Student: The target is a nuclear transport factor 2 family protein from Mycobacteriaceae, possibly one domain of it.

Target sequence: MGPEPRAAQDVARDRCQADVRKQLASPDSAQLPGVRSVAGTLETDGQDMFPLMMDEPLKGVDRSRITVWNVSGTIDAKAEAGGTIHDPFTCRAYFVDGNLADTLVLFDHAH

Starting nanobody, numbered sequentially: QVQLQESGGGLVQPGGSLRLSCAASGTSFRFSFMGWYRQAPGKERELVASIKSTGSTFYAESVEGRFTISRDNVKNTLYLQMNSLKPEDTAMYYCRDFNRDSWGQGTQVTVSS

Structure prediction before any mutation:
Amino acid sequence: MGPEPRAAQDVARDRCQADVRKQLASPDSAQLPGVRSVAGTLETDGQDMFPLMMDEPLKGVDRSRITVWNVSGTIDAKAEAGGTIHDPFTCRAYFVDGNLADTLVLFDHAH
Amino acid sequence: QVQLQESGGGLVQPGGSLRLSCAASGTSFRFSFMGWYRQAPGKERELVASIKSTGSTFYAESVEGRFTISRDNVKNTLYLQMNSLKPEDTAMYYCRDFNRDSWGQGTQVTVSS
């Protein structure tokens, strides 16, 4: 019996955490408490997708094939200029036919 | 928070070149997804070029082969090298940070025929 496919929620969470860490000056120091994944819609969560639609893998993809998961949490990490970061983040993970296609990390968008 | 300031625009003859700069402050630049947009009078703002933190680039078809986007992560500056300029490139050019949804105030490029 082979491994089961991972749920999109879990794939989104794991990939978004990796991508958030890449955005930080000290990725290895980062702690990401309170991470959660929530299904989104292209109506509310698709506006930031526009730059991603200009290139692969989303270019020309019918919107009916795209789903989005919002991954959010808090970043505890060392700042580039010294000191510490304690900031919210949002990461939108876009899936095509159930497969992760791309992500967009957003800072200062968690209201 | 994040502040973006464009510079390098001006008046140039067709076939000329300009290099636009966008200085970023207030946050970590090296991992940002950045882009250049332009808006001509009476037209919608359009994406011209973008560059991911990985260095992957995208260009609008109208500028492919003539414009080059680049970044300097030490100086926290985004660039747009514009060669072989045409009158239709006349527009206000804007720098954008996609991760923070931040825009600069723009720099005017005018290509006079």
């Amino acid at each position: 019996m082979g491994p089961e496919p991972r749920a999109a929620q879990d794939v989104a969470r794991d990939r978004c955490q990796a991508d958030v860490r890449k955005q930080l000056a000290s990725p290895d120091s980062a702690q990401l408490p309170g991470v959660r994944s929530v299904a989104g819609t292209l109506e509310t969560d698709g506006q930031d997708m526009f730059p991603l639609m200009m290139d692969e893998p989303l270019k020309g993809v019918d919107r009916s094939r795209i789903t989005v998961w919002n991954v959010s949490g808090t970043i505890d990490a060392k700042a580039e200029a010294g000191g510490t970061i304690h900031d919210p983040f949002t990461c939108r993970a876009y899936f095509v036919d159930g497969n992760l296609a791309d992500t967009l990390v957003l800072f200062d968008h968690a209201h | 928070q994040v502040q973006l300031q464009e510079s390098g625009g001006g008046l140039v003859q067709p076939g000329g070149s300009l290099r636009l700069s966008c200085a970023a402050s207030g946050t970590s630049f090296r991992f940002s997804f950045m882009g250049w947009y332009r808006q001509a009078p009476g037209k919608e703002r359009e994406l011209v070029a973008s560059i991911k933190s990985t260095g992957s680039t995208f260009y609008a078809e109208s500028v492919e082969g003539r414009f080059t986007i680049s970044r300097d992560n030490v100086k926290n500056t985004l660039y747009l090298q514009m060669n072989s300029l045409k009158p239709e490139d006349t527009a206000m050019y804007y720098c954008r940070d996609f991760n923070r949804d931040s825009w600069g105030q723009g720099t005017q490029v005018t290509v006079s025929s």

Tutor: Every structure and binding outcome here is a computed prediction, with nothing measured.

Student: The binder's R30, in CDR1, has no steady target contact. Up, down, or flat: how does R30K affect predicted binding?

Tutor: Up, and this becomes the current lead. K30 keeps the positive charge and has no steady contact either, so the contacts don't explain the gain.

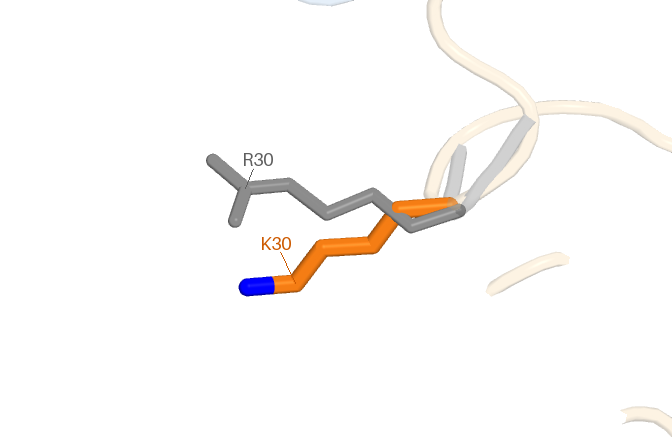
R30K, with the old side chain gray and the new one orange; target residues, blue in these close-ups, are too distant to appear. Here and below, any dashes link polar atoms that lie close in one sampled model; a bond that most other predictions lack is treated as absent in the text.

Student: S28 touches target Q23 and hydrogen-bonds to its backbone, F33 rests on target P51 and L52, and S56 hydrogen-bonds to target D55. Would S28Y+F33M+S56A strengthen the modelled grip?

Tutor: No, it weakens it. The pose shifts, with Y28 reaching target I85, D87 and F107 and M33 keeping P51 and L52. A56 loses the D55 bond, and other hydrogen bonds to Q23 disappear. Those losses may outweigh the gains, but no substitution is isolated.

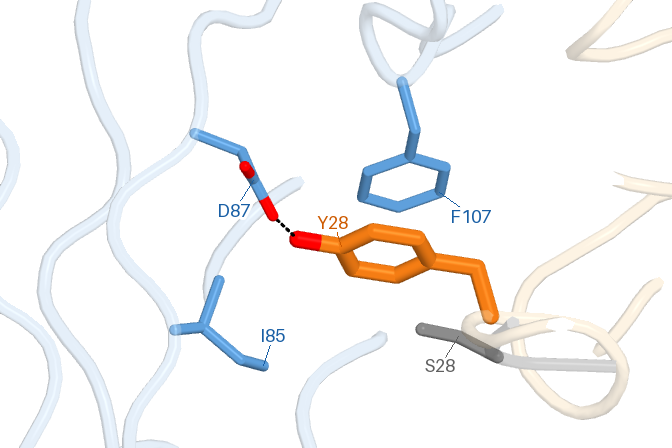
S28Y with target I85, D87 and F107.

Student: In CDR3, R96 forms a salt bridge with target D48, and N99 hydrogen-bonds to the backbone of target V105 and F107. Say what S56H+R96Y+N99L does to the predicted interaction.

Tutor: It loosens greatly, leaving no dependable pose. Three polar anchors change together, counting S56, so any of them could be responsible.

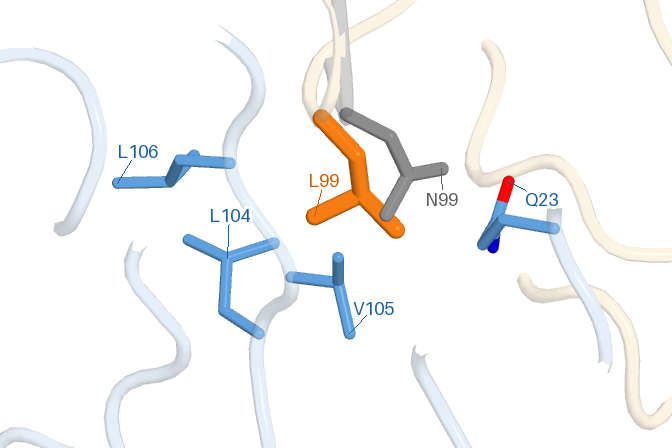
N99L with target Q23, L104, V105 and L106.

Student: R100 hydrogen-bonds to target Q23, both side chain and backbone, and leans on F107. Does R100F send predicted binding up, down, or flat?

Tutor: Far down, with no reliable placement. Phenylalanine cannot replace those hydrogen bonds, which this pose probably depends on.

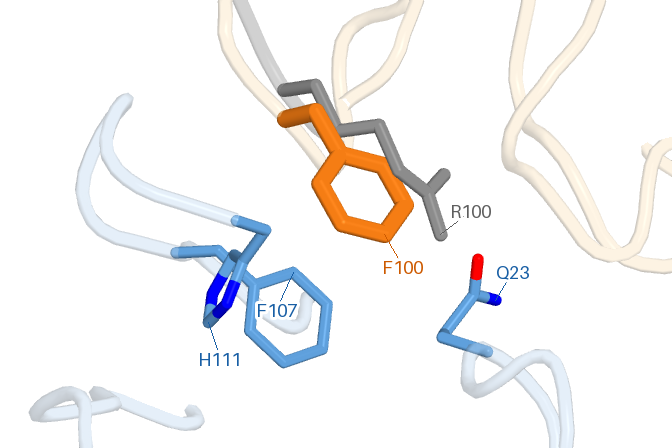
R100F with target Q23, F107 and H111.

Student: S32 grazes target Q23, S56 bonds to target D55, and F98 sits against target P51. Is S32T+S56I+F98R expected to strengthen the grip?

Tutor: No, it weakens it severely, and the pose becomes uncertain. Putting a charge against nonpolar P51 is one plausible cause, and losing the D55 bond is another.

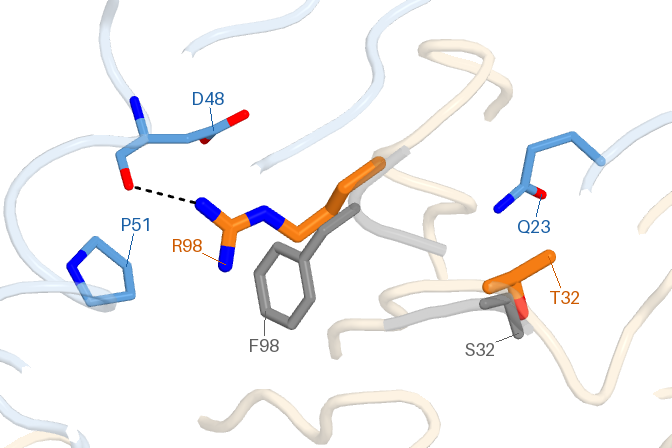
F98R and S32T with target Q23, D48 and P51.

Student: F29 has no steady partner, while F33 and F98 both touch target P51, with F33 also on L52. What does F29Y+F33Y+F98I do to the modelled interaction?

Tutor: It tightens it, and all three enter the current lead. In a shifted pose, Y29 lies against target L24, I75, D87 and F107, hydrogen-bonding to D87. Y33 adds target L104, and I98 keeps P51. Binder K30 now pairs backbones with Q23, while R100 loses a bond to Q23. The broader coverage probably helps, though the substitutions share the credit.

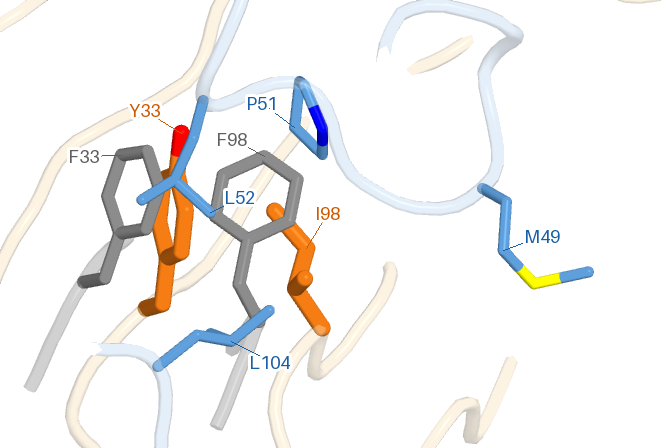
F33Y and F98I with target M49, P51, L52 and L104.

Student: R96 now hydrogen-bonds to the backbone of target M49. Up, down, or flat for R96G in the predictions?

Tutor: Sharply down, without a credible pose. Glycine removes the side chain making that bond and may also make the base of CDR3 too flexible.

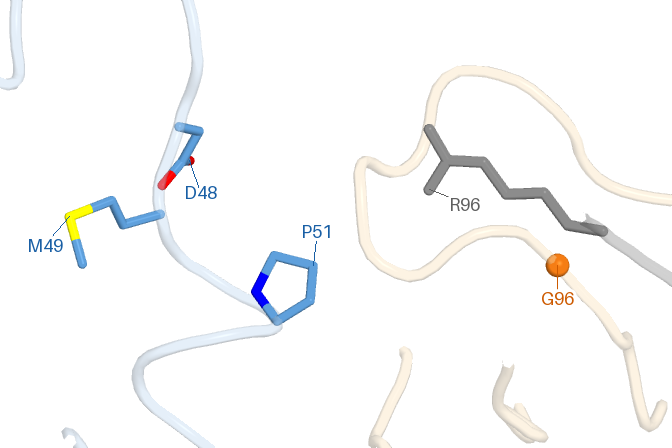
R96G with target D48, M49 and P51.

Student: F58, in CDR2, covers target M54 and D55. Would F58N strengthen the predicted grip?

Tutor: No, it weakens it. N58 touches both and even adds a hydrogen bond to the M54 backbone. A small amide probably cannot match a ring's nonpolar contact with methionine.

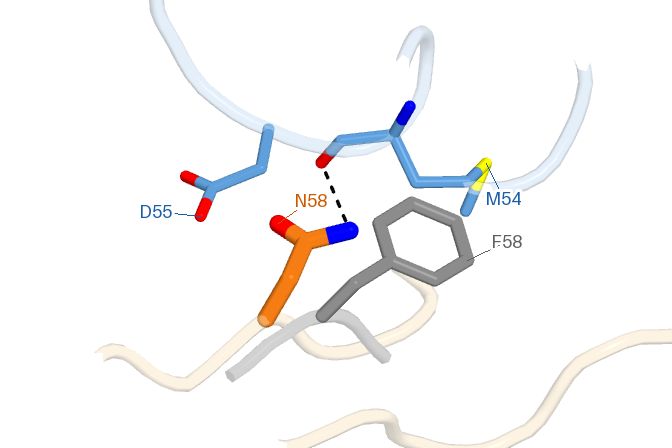
F58N with target M54 and D55.

Student: Y29 has its D87 bond and its contacts with target L24, I75 and F107. Say what Y29H does to the computed interaction.

Tutor: Nothing notable; it holds, and the current lead keeps Y29. Yet H29 only brushes Q23, and binder S28 and K30 lose contacts too. The contacts don't explain this tolerance, but this design apparently can do without the tyrosine's partners.

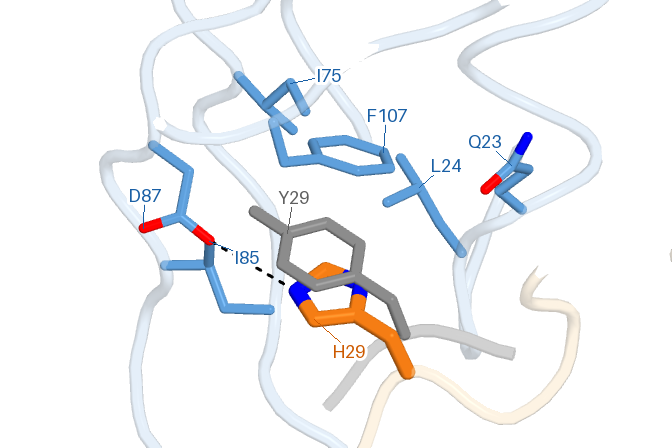
Y29H with target Q23, L24, I75, I85, D87 and F107.

Student: Y29 keeps those partners, S32 skims target Q23, and R100 rests on target F107. Which way does Y29F+S32T+R100V move predicted binding?

Tutor: Down. V100 touches target F107 and A110, but F29 and T32 have no steady contacts, and binder K30 lets go of Q23. CDR1 loosening might contribute, although histidine caused similar losses harmlessly, so the cause is unresolved.

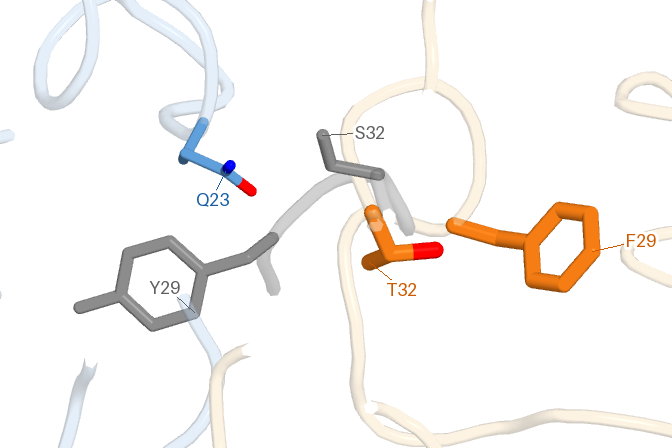
Y29F and S32T with target Q23.

Student: N99 bonds to the backbone of target V105 and F107 and also nestles against F107. Would N99L alone strengthen the modelled grip?

Tutor: No, it weakens it drastically, and no convincing pose remains. Leucine is similar in size but lacks the amide, suggesting that side-chain hydrogen bonding to the target's backbone is crucial here.

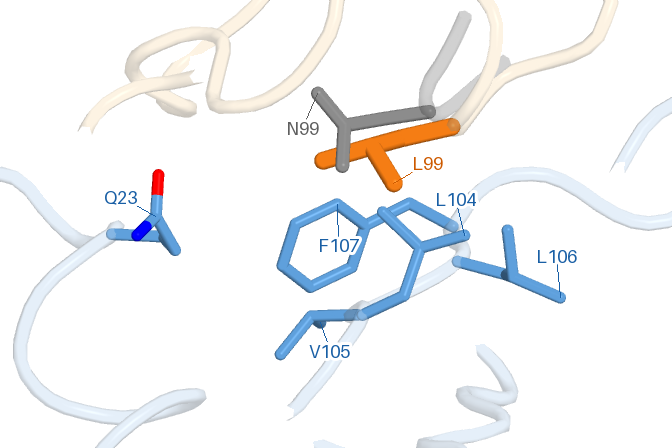
N99L with target Q23, L104, V105, L106 and F107.

Student: S28 touches target I85, N99 holds target V105 and F107, and D101 has no steady contact. What does S28V+N99S+D101P do to the predicted interaction?

Tutor: It loosens it greatly, with no trustworthy placement. Serine may be too short to reach V105, or proline may distort CDR3; this combination cannot separate the causes.

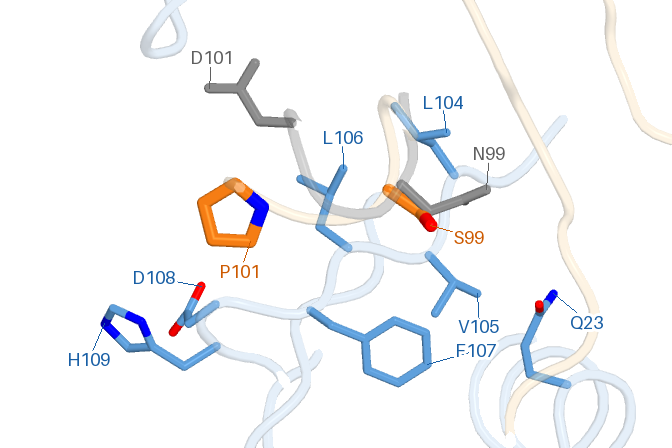
N99S and D101P with target Q23, L104, V105, L106, F107, D108 and H109.

Student: In the current lead, R100 touches just target F107. Up, down, or flat for predicted binding with R100F here?

Tutor: Up, and it joins the current lead. F100 contacts target F107 and D108, and binder K30 gains a salt bridge to target E80, though S56 loses its D55 bond. Earlier, this substitution removed hydrogen bonds to Q23. With those already gone, a ring beside F107 probably comes at little cost. The same substitution can fare very differently once the pose changes.

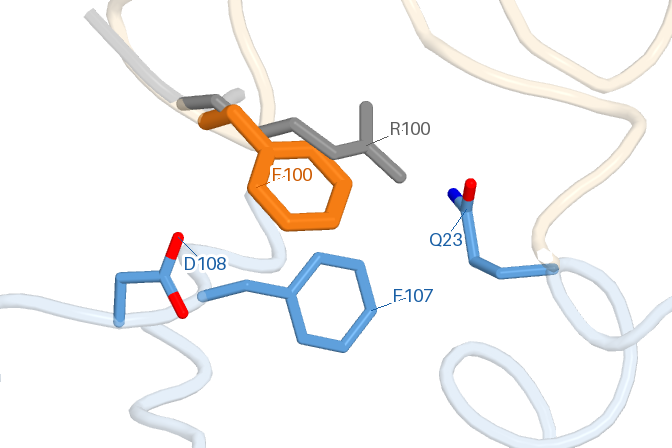
R100F with target Q23, F107 and D108.

Student: I98 fits against target F50 and P51. Is I98T expected to strengthen the grip?

Tutor: No, it weakens it greatly. T98 touches F50 and L104 but leaves P51, and binder Y33 loses a hydrogen bond to the target's L52 backbone. Threonine is branched like isoleucine, but likely too small and polar for this patch.

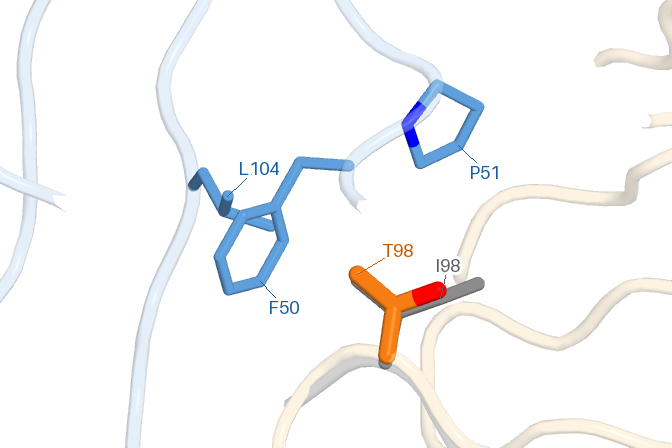
I98T with target F50, P51 and L104.

Student: S32 makes only glancing contact with target Q23. Say what S32Y does to the modelled interaction.

Tutor: It loosens it a great deal. Y32 presses against Q23, while binder K30 loses target A25 and E80. The bulky ring may displace its neighbours in CDR1, so extra contact at one position need not help.

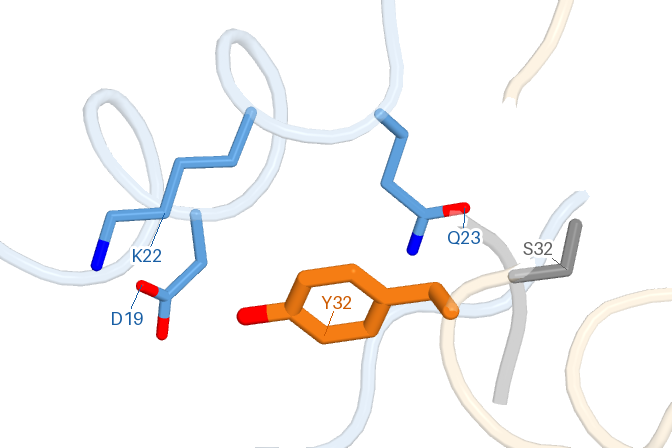
S32Y with target D19, K22 and Q23.

Student: Back to I98, against target F50 and P51. Does I98L send predicted binding up, down, or flat?

Tutor: Far down. L98 keeps P51 but loses F50, and binder Y33 and R96 lose their bonds to the target's backbone. Leucine is just as hydrophobic, so the position of the branch probably matters.

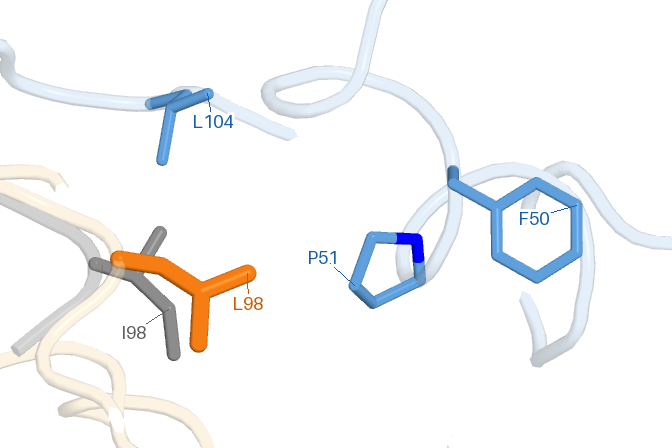
I98L with target F50, P51 and L104.

Student: Y29 now contacts target Q23, L24, I85, D87 and F107, still bonding to D87. Would Y29F alone strengthen the predicted grip?

Tutor: No, it weakens it greatly. The pose shifts, F29 has no steady contact, and binder K30 loses its backbone pairing with Q23. Only a hydroxyl is removed, so it likely helps seat the ring in this design. Histidine's tolerance in an earlier design cautions against calling the D87 bond always essential.

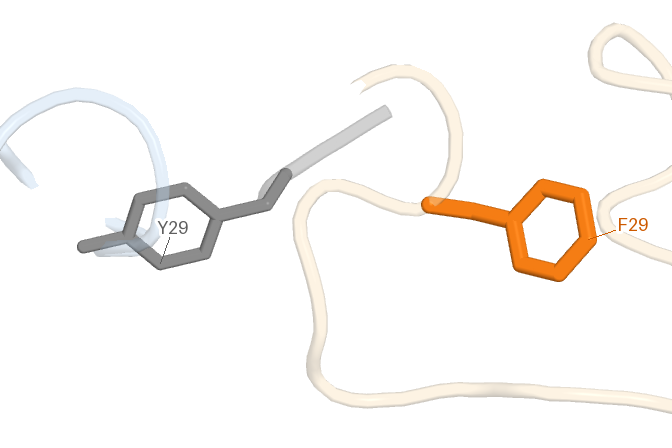
Y29F, with no target residue near enough to be drawn.

Student: N99 now hydrogen-bonds to target Q23 as well as the V105 and F107 backbone. What does N99Q do to the computed interaction?

Tutor: It tightens it, and Q99 enters the current lead. It keeps all those bonds and adds close contact with V105, while binder K30 engages Q23 more and gives up E80. Unlike leucine or serine, glutamine retains the amide, and its extra carbon seems to improve the fit.

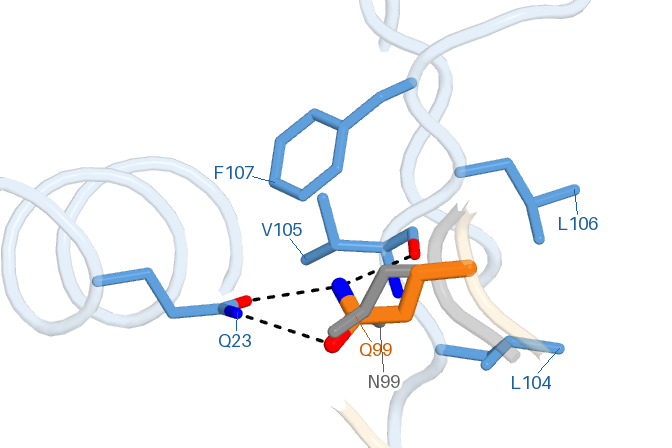
N99Q with target Q23, L104, V105, L106 and F107.

Student: Y33 spans target P51, L52 and L104 and bonds to the L52 backbone. Up, down, or flat for Y33V in the predictions?

Tutor: Steeply down. V33 scarcely reaches L104, and binder R96 loses its bond to target M49. Valine has no hydroxyl and is probably too short to span the patch.

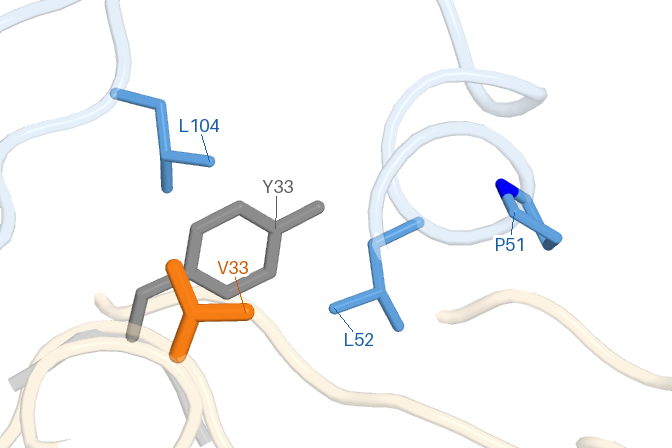
Y33V with target P51, L52 and L104.

Student: Which design comes out best overall?

Tutor: The one carrying F29Y+R30K+F33Y+F98I+N99Q+R100F. It is predicted to bind far better than the starting nanobody, with a confidently modelled interface.

Final sequence: QVQLQESGGGLVQPGGSLRLSCAASGTSYKFSYMGWYRQAPGKERELVASIKSTGSTFYAESVEGRFTISRDNVKNTLYLQMNSLKPEDTAMYYCRDIQFDSWGQGTQVTVSS

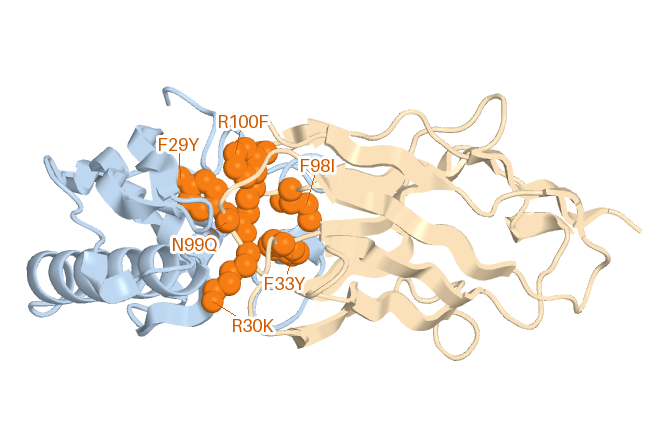
The whole final complex, with the target pale blue, the binder pale orange and the changed side chains as orange spheres.

Student: What does this target want from a binder?

Tutor: The predictions favor nonpolar cover over the target's P51, L52 and M54: tyrosine at binder position 33, isoleucine at 98 and phenylalanine at 58, supported by framework L47. They also favor hydrogen bonds to the target's backbone, from arginine at 96 to D48 and M49, and from an amide at 99, preferably glutamine, to the V105–F107 stretch.

Around target F107, they favor tyrosine at 29, which also bonds to D87, and phenylalanine at 100 once arginine there no longer bonds to Q23. Binder K30 holds Q23 through backbone bonds, and K52 keeps a salt bridge to target D102.

They argue against bulk at 32, a small side chain at 33 or 58, glycine at 96 and leucine at 99. In the later designs, even the conservative Y29F and I98L are predicted to be very costly.